# Mutating a nanobody against acylphosphatase

The target is acylphosphatase from Bacillales.

Target sequence: MIKQHIVVHGKVQGVGFRNFTLAEARKLGIKGWVRNKANGTVEIEAEGTEKKMGHFLDSIAEGSKFSKVQNLDISEIDAVQHKGTFEVKY

Starting nanobody, numbered sequentially rather than by an antibody scheme: QVQLQESGGGLVQAGGSLRLSCTTSGFTFSFALMSWFRQAPGEEREFVGRILSLDDITRYADSVKGRFTISRDNAKNTFYLQMNSLKTEDTAVYYCAALDIRPAKWYWGQGTQVTVSS

Folding the sequences together gives this model.
């Protein structure tokens, strides 16, 4: 299992990106959460197999129709807070 | 230690073709998101395209879609950018980049210059 903290930079707030992230994560079986940050970025904690995480990161880097993803900051973490699914965190 | 080395850059006339190579070491393609970026003088680095190494799904920037193709050769640890129908606007330093999932880290090549003359 891969456990990662991801910060998404670009035109990623107010463009349906969190709902896009939720849909992709649930389709792929990724566990975790996504939220907007006050600094204009989107923050994600995600947990999944290596293959599922690769597909998830590819989807996030592509982004939703109205978003423009400019950069991903990714680090490994010890635990992802989740209840066995993926949720939007407010 | 992961290392990336680009090659194949040079001078080419508009309408021509060029193939860039990125040779990787210390890294397995099956765990990587492999990307090409470019940077023209005075501009920010821009995404060109990428390949998800697990199942060869490719993505391209709109400005190059239909003209550029990404492929790989796992036996040679090499990943390619085939550039066709080149335009003067494609002039830039081209960088290959790899996202390793374990550990979660981006690795960058040193870049190769592509110059398209009219």
């Amino acid at each position: 299992m891969i456990k990662q903290h991801i910060v998404v930079h670009g035109k990623v707030q107010g463009v349906g990106f969190r709902n896009f992230t939720l849909a992709e994560a649930r389709k792929l079986g990724i566990k975790g959460w996504v939220r907007n940050k006050a600094n204009g970025t989107v923050e994600i904690e995600a947990e999944g197999t290596e293959k599922k995480m690769g597909h998830f990161l590819d989807s996030i880097a592509e982004g939703s129709k109205f978003s423009k993803v400019q950069n991903l900051d990714i680090s490994e973490i010890d635990a992802v807070q989740h209840k066995g699914t993926f949720e939007v965190k407010y | 230690q992961v290392q990336l080395q680009e090659s194949g850059g040079g001078l080419v006339q508009a309408g021509g073709s060029l193939r860039l190579s990125c040779t990787t070491s210390g890294f397995t393609f099956s765990f990587a998101l492999m990307s090409w970026f470019r940077q023209a003088p005075g501009e920010e680095r821009e995404f060109v395209g990428r390949i998800l190494s697990l199942d060869d799904i490719t993505r391209y920037a709109d400005s190059v879609k239909g003209r550029f193709t990404i492929s790989r050769d796992n036996a040679k640890n090499t990943f390619y950018l085939q550039m066709n129908s080149l335009k003067t606007e494609d002039t830039a330093v081209y960088y290959c980049a790899a996202l390793d999932i374990r550990p979660a880290k981006w690795y960058w090549g040193q870049g190769t210059q592509v110059t398209v003359s009219s």

Every structure and effect on binding here is a computed prediction, not a measurement.

## Round 1: L54W, L99M and A104H

L54W, L99M and A104H on the target: a predicted wash. In the binder's CDR2 loop, Trp54 keeps leucine's contact with target Lys51, reaches Gly54 and hydrogen-bonds to His55. In CDR3, Met99 only grazes target Ile74, where leucine sat snugly, and His104 loses alanine's contact with target Ser75. Binder Trp106 also drops its hydrogen bond to the target's Leu72 backbone. Gains and losses may cancel, and the starting design remains the baseline.

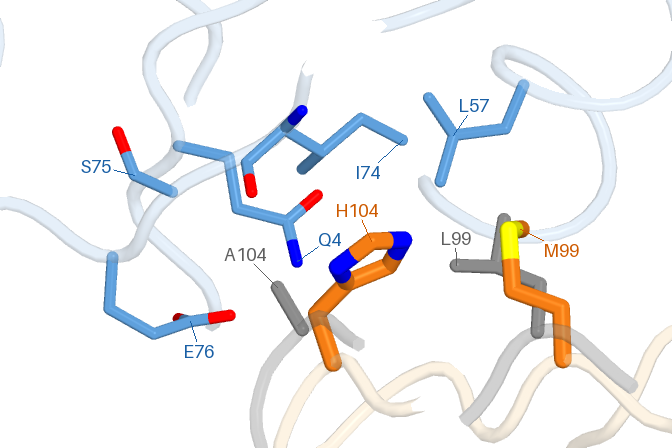
A104H and L99M, with old side chains in gray, new ones in orange, and target residues including Leu57, Ile74 and Ser75 in blue. In every panel, a dashed line is a polar contact in that particular model; the text goes by what most predictions agree on, which may be fewer bonds.

## Round 2: F31Y, R50Y and D55P

When you put F31Y, R50Y and D55P into the binder, predicted affinity falls. In the baseline, binder Phe31 rests on target Glu50, binder Arg50 forms salt bridges with target Asp58 and Glu62, and binder Asp55 hydrogen-bonds to target His55. The variant cannot be placed reliably, so its contacts are unknown. Losing arginine's charge is a plausible cause, but any of the mutations could contribute.

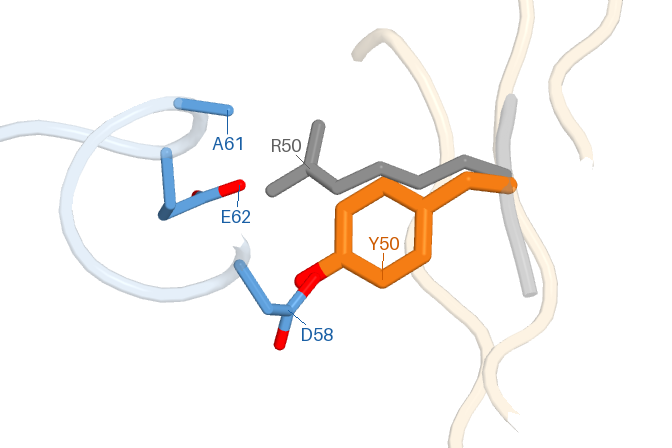
R50Y laid onto the baseline pose, beside target Asp58, Ala61 and Glu62.

## Round 3: L54I and R102H

The L54I and R102H variant's predicted affinity increases. Binder Ile54 lies against target Lys51, as leucine did. At binder position 102, histidine trades arginine's salt bridge to target Glu50 for contact with Ile2 and a hydrogen bond to Glu76, which binder Pro103 now also touches. A closer fit to these target strands may help, though neither mutation is tested alone. Both enter the baseline.

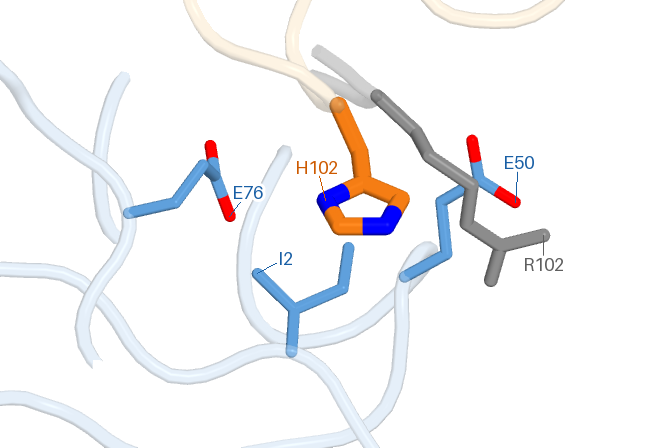
R102H with target Ile2, Glu50 and Glu76.

## Round 4: F31L

Under F31L, modelled binding is essentially unaffected. Leucine in the binder's CDR1 leans on target Glu50 just as phenylalanine does, suggesting that this contact needs no aromatic ring. The baseline keeps Phe31.

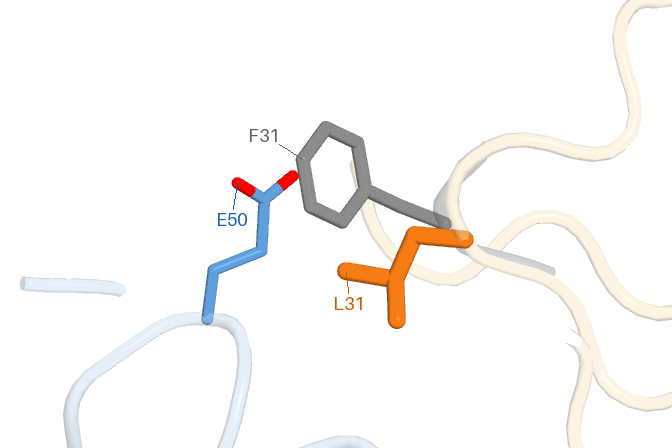
F31L next to target Glu50.

## Round 5: P103K

P103K on the target: a predicted improvement. Binder Pro103 sat against target Glu76, whereas lysine only brushes it, so a direct salt bridge is not the explanation. Nearby, binder Ile101 gains contact with target Leu57, and binder His102 leaves target Ile2 and hydrogen-bonds to Glu50. Removing a rigid proline may let CDR3 settle toward the target's helix, and a positive charge may suit the acidic surroundings. Lys103 is carried forward.

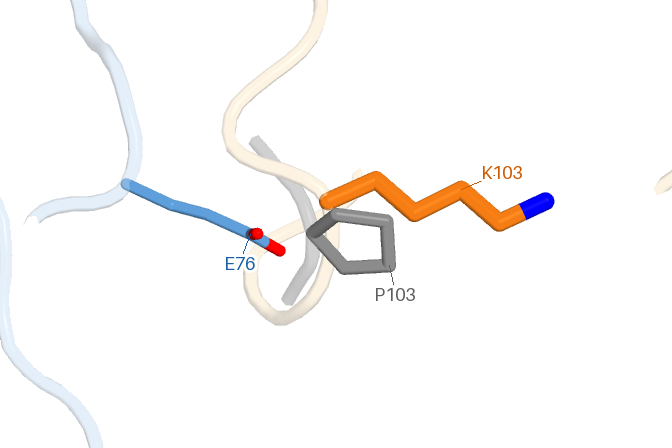
P103K beside target Glu76.

## Round 6: H102R

When you put H102R into the binder, predicted affinity rises. Histidine's hydrogen bond to target Glu50 becomes a salt bridge, and binder Ile101 picks up target Gly54. Arginine's long, reliably charged side chain probably makes the better partner for glutamate. This reversion joins the baseline, and it suggests that round 3's gain either came from L54I or depended on the loop still having Pro103.

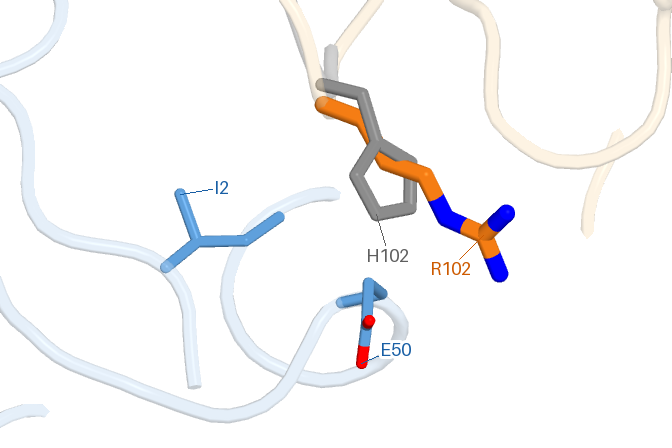
H102R with target Ile2 and Glu50.

## Round 7: L33F, R59H and A104Y

The L33F, R59H and A104Y variant's predicted affinity decreases sharply. In the baseline, binder Leu33 meets target Leu57 and Asp58, binder Arg59 forms a salt bridge with that aspartate, and binder Ala104 nestles among target Gln4, Ile74, Ser75 and Glu76. No trustworthy complex emerges for the variant. Crowding by the new rings and loss of the salt bridge are both possible, and this round cannot separate them.

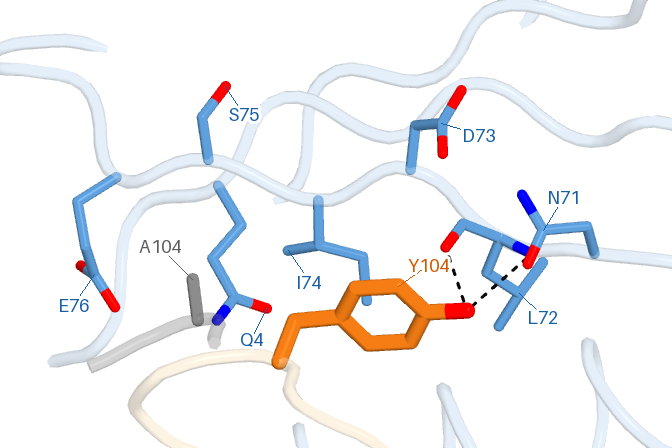
A104Y with target Gln4 and the stretch from Asn71 to Glu76.

## Round 8: I101T

Under I101T, modelled binding is much worse. Binder Ile101 presses against Met53, Gly54 and Leu57 on the target's helix, while its backbone hydrogen-bonds to target Gln4. Threonine preserves that bond but loses Met53. It also brings a hydroxyl into a greasy patch, where shedding water is likely to be costly. Ile101 stays.

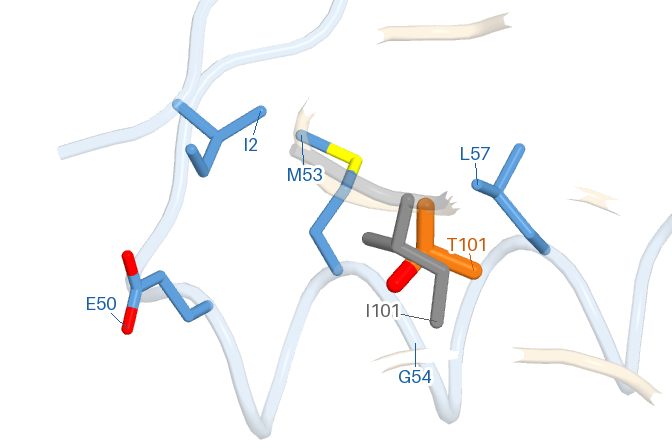
I101T among target residues including Met53, Gly54 and Leu57.

## Round 9: A104Q

A104Q on the target: a large predicted impairment. Binder Ala104 fits against target Gln4 and the Ile74 to Glu76 strand, but with glutamine the binder has no dependable placement. A long polar side chain may be hard to accommodate here. Size alone is an incomplete explanation, since histidine was tolerated in round 1 with different neighbors.

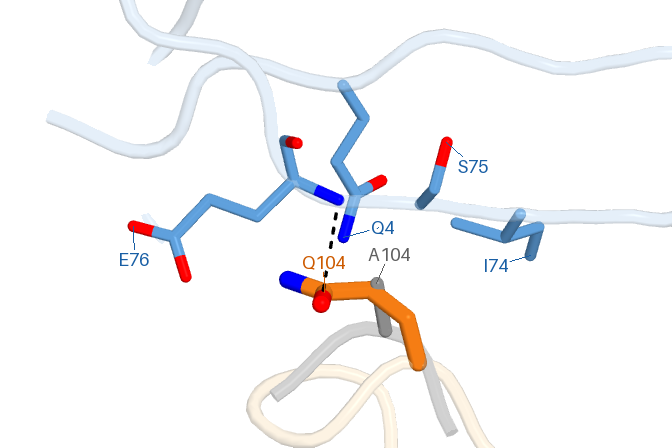
A104Q with target Gln4, Ile74, Ser75 and Glu76.

## Round 10: A104G

When you put A104G into the binder, predicted affinity falls steeply. Glycine only skims target Gln4 and Ile74 and no longer reaches Ser75 or Glu76, while binder Ile101 loses target Leu57. Alanine's methyl group seems to provide useful packing, and glycine may also loosen the loop. The baseline keeps Ala104.

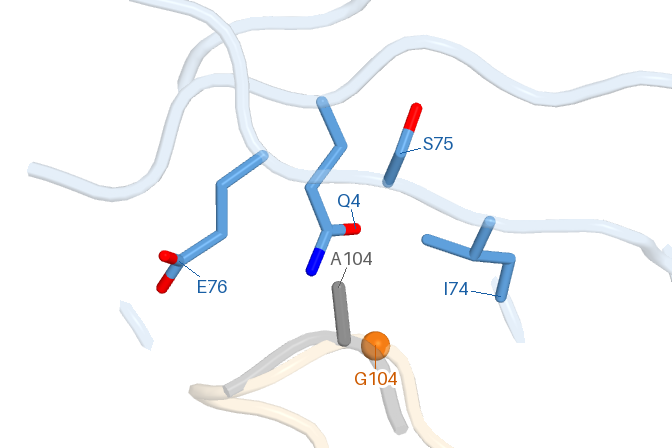
A104G facing target Gln4, Ile74, Ser75 and Glu76.

## Round 11: L33V and I101R

The L33V and I101R variant's predicted affinity decreases greatly. Binder Leu33 and Ile101 both touch target Leu57 in the baseline, but the variant's position is too uncertain to assign contacts. A bulky, charged arginine on this nonpolar patch is the natural suspect given round 8, although shortening residue 33 could matter too. Neither is kept.

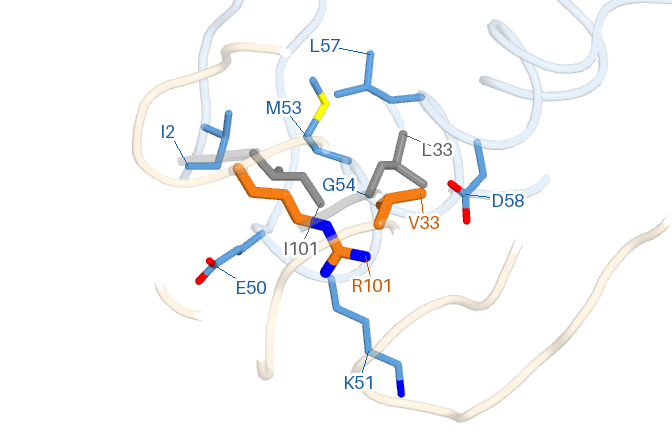
I101R and L33V with target residues including Met53, Leu57 and Asp58.

## Round 12: I101V

Under I101V, modelled binding is about the same. Valine retains the backbone hydrogen bond to target Gln4 and the contacts with Met53, Gly54 and Leu57. It has nearly threonine's shape, so the contrast with round 8 points to polarity as threonine's problem. With no clear gain, the baseline is unchanged.

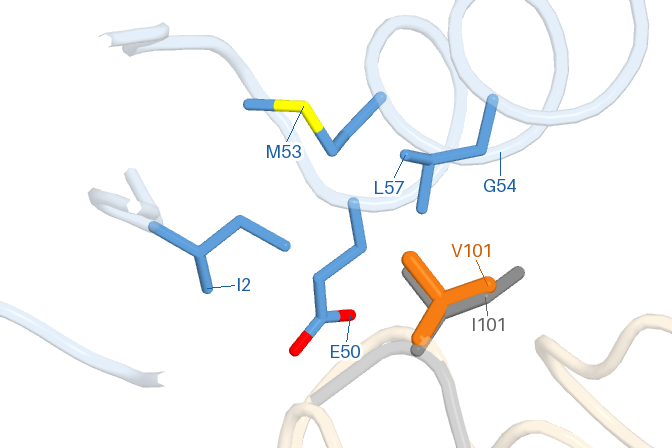
I101V near target Met53, Gly54 and Leu57.

## Round 13: L33I, S53I and I101V

L33I, S53I and I101V on the target: a predicted improvement. Binder Ile33 keeps leucine's contacts with target Leu57 and Asp58, and binder Val101 keeps isoleucine's partners. Binder residue 53 makes no lasting target contact before or after. Apart from binder Asp55 settling against target His55, the contacts offer little explanation. Since I101V alone was neutral, the gain probably involves L33I, S53I or the combination. All three enter the baseline.

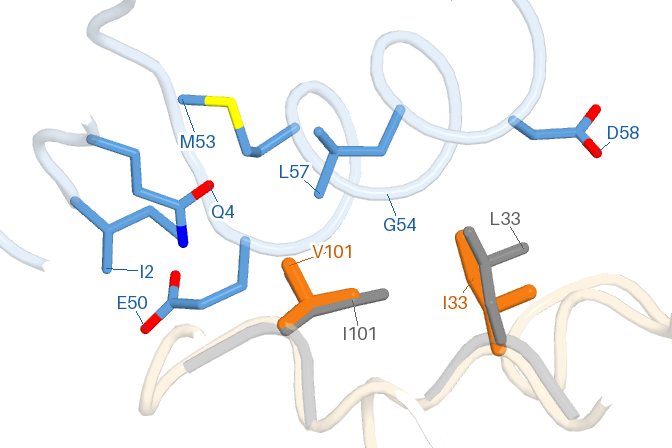
I101V and L33I with target residues including Gln4, Met53, Leu57 and Asp58.

## Round 14: R50Y

When you put R50Y into the binder, predicted affinity plunges. Binder Arg50 forms salt bridges with target Asp58 and Glu62, hydrogen-bonds to the Asp58 backbone and touches Ala61. With tyrosine, no convincing bound arrangement appears, probably because a neutral ring cannot replace that charged network. Unlike round 2, this round isolates the mutation. Arg50 stays.

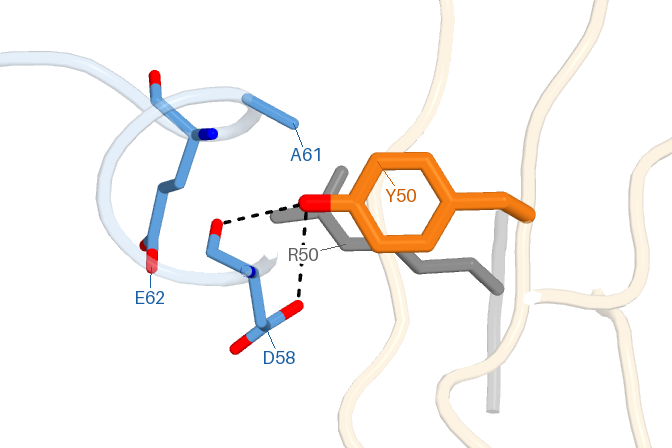
R50Y facing target Asp58, Ala61 and Glu62.

## Round 15: F29S, I54F and V101I

The F29S, I54F and V101I variant's predicted affinity decreases. Binder residue 29 has no stable target contact in either form. Binder Phe54 keeps target Lys51 and adds Glu50, while binder Ile101 swaps target Gly54 for Glu50. Elsewhere, binder Phe31, Ile33 and Arg59 lose packing against target Glu50, Asp58 and Glu62, respectively.

Isoleucine and valine were interchangeable at 101 earlier, so suspicion falls on the other mutations, perhaps through a change in loop shape. None is carried forward.

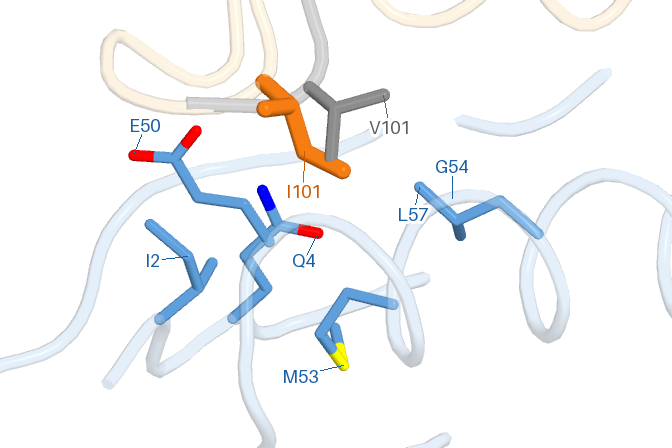
V101I among target residues including Glu50, Met53, Gly54 and Leu57.

## Round 16: I57K, R59Y and K103N

Under I57K, R59Y and K103N, modelled binding is far worse. In the baseline, binder Ile57 lightly touches target His55 and Asp58, binder Lys103 grazes target Glu76, and binder Arg59 pairs with target Asp58. The variant cannot be positioned with confidence. Losing the Arg59 salt bridge would fit round 7 as well, but neither round isolates it. The baseline stands.

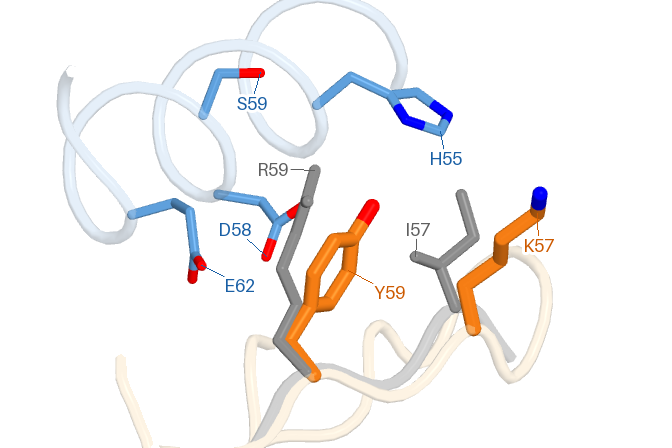
R59Y and I57K laid onto the baseline pose, with target His55, Asp58, Ser59 and Glu62.

## The final design: L33I, S53I, L54I, I101V and P103K

The best design comes from round 13. It is predicted to bind far better than the starting nanobody, with a confidently modelled interface.

Final sequence: QVQLQESGGGLVQAGGSLRLSCTTSGFTFSFAIMSWFRQAPGEEREFVGRILIIDDITRYADSVKGRFTISRDNAKNTFYLQMNSLKTEDTAVYYCAALDVRKAKWYWGQGTQVTVSS

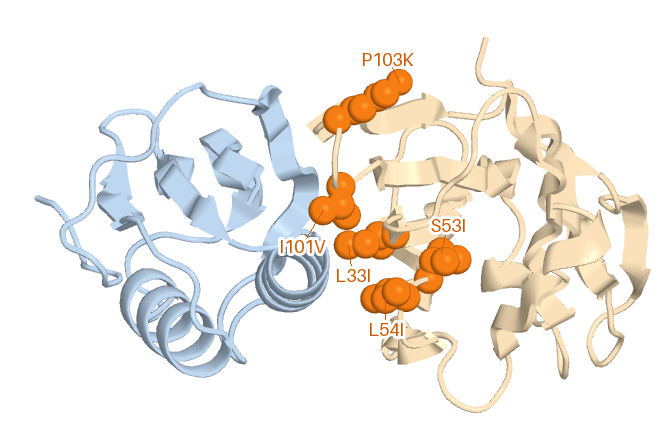
The final complex, with the target in pale blue, the binder in pale orange and side chains that differ from the start as orange spheres.

## What this target wants

The predictions favor positive charge facing the target's acidic helix residues: binder Arg50 and Arg59 at Asp58 and Glu62, and binder Arg102 at Glu50. Single mutations support Arg50 and, with Lys103 present, Arg102. The case for Arg59 is indirect.

They also favor compact nonpolar packing. Binder position 101 suits valine or isoleucine against target Met53, Gly54 and Leu57, with its backbone bonded to target Gln4. Alanine suits binder position 104 along the target strand, near where binder Leu99 meets target Ile74 and binder Trp106 bonds to the target's Leu72 backbone. Lysine is preferred over proline at binder position 103, and position 31 accepts phenylalanine or leucine. The binder's isoleucines at 33, 53 and 54 are supported only in combination.

The predictions argue against replacing Arg50 with tyrosine, putting a polar side chain at 101, or exchanging Ala104 for glycine or glutamine.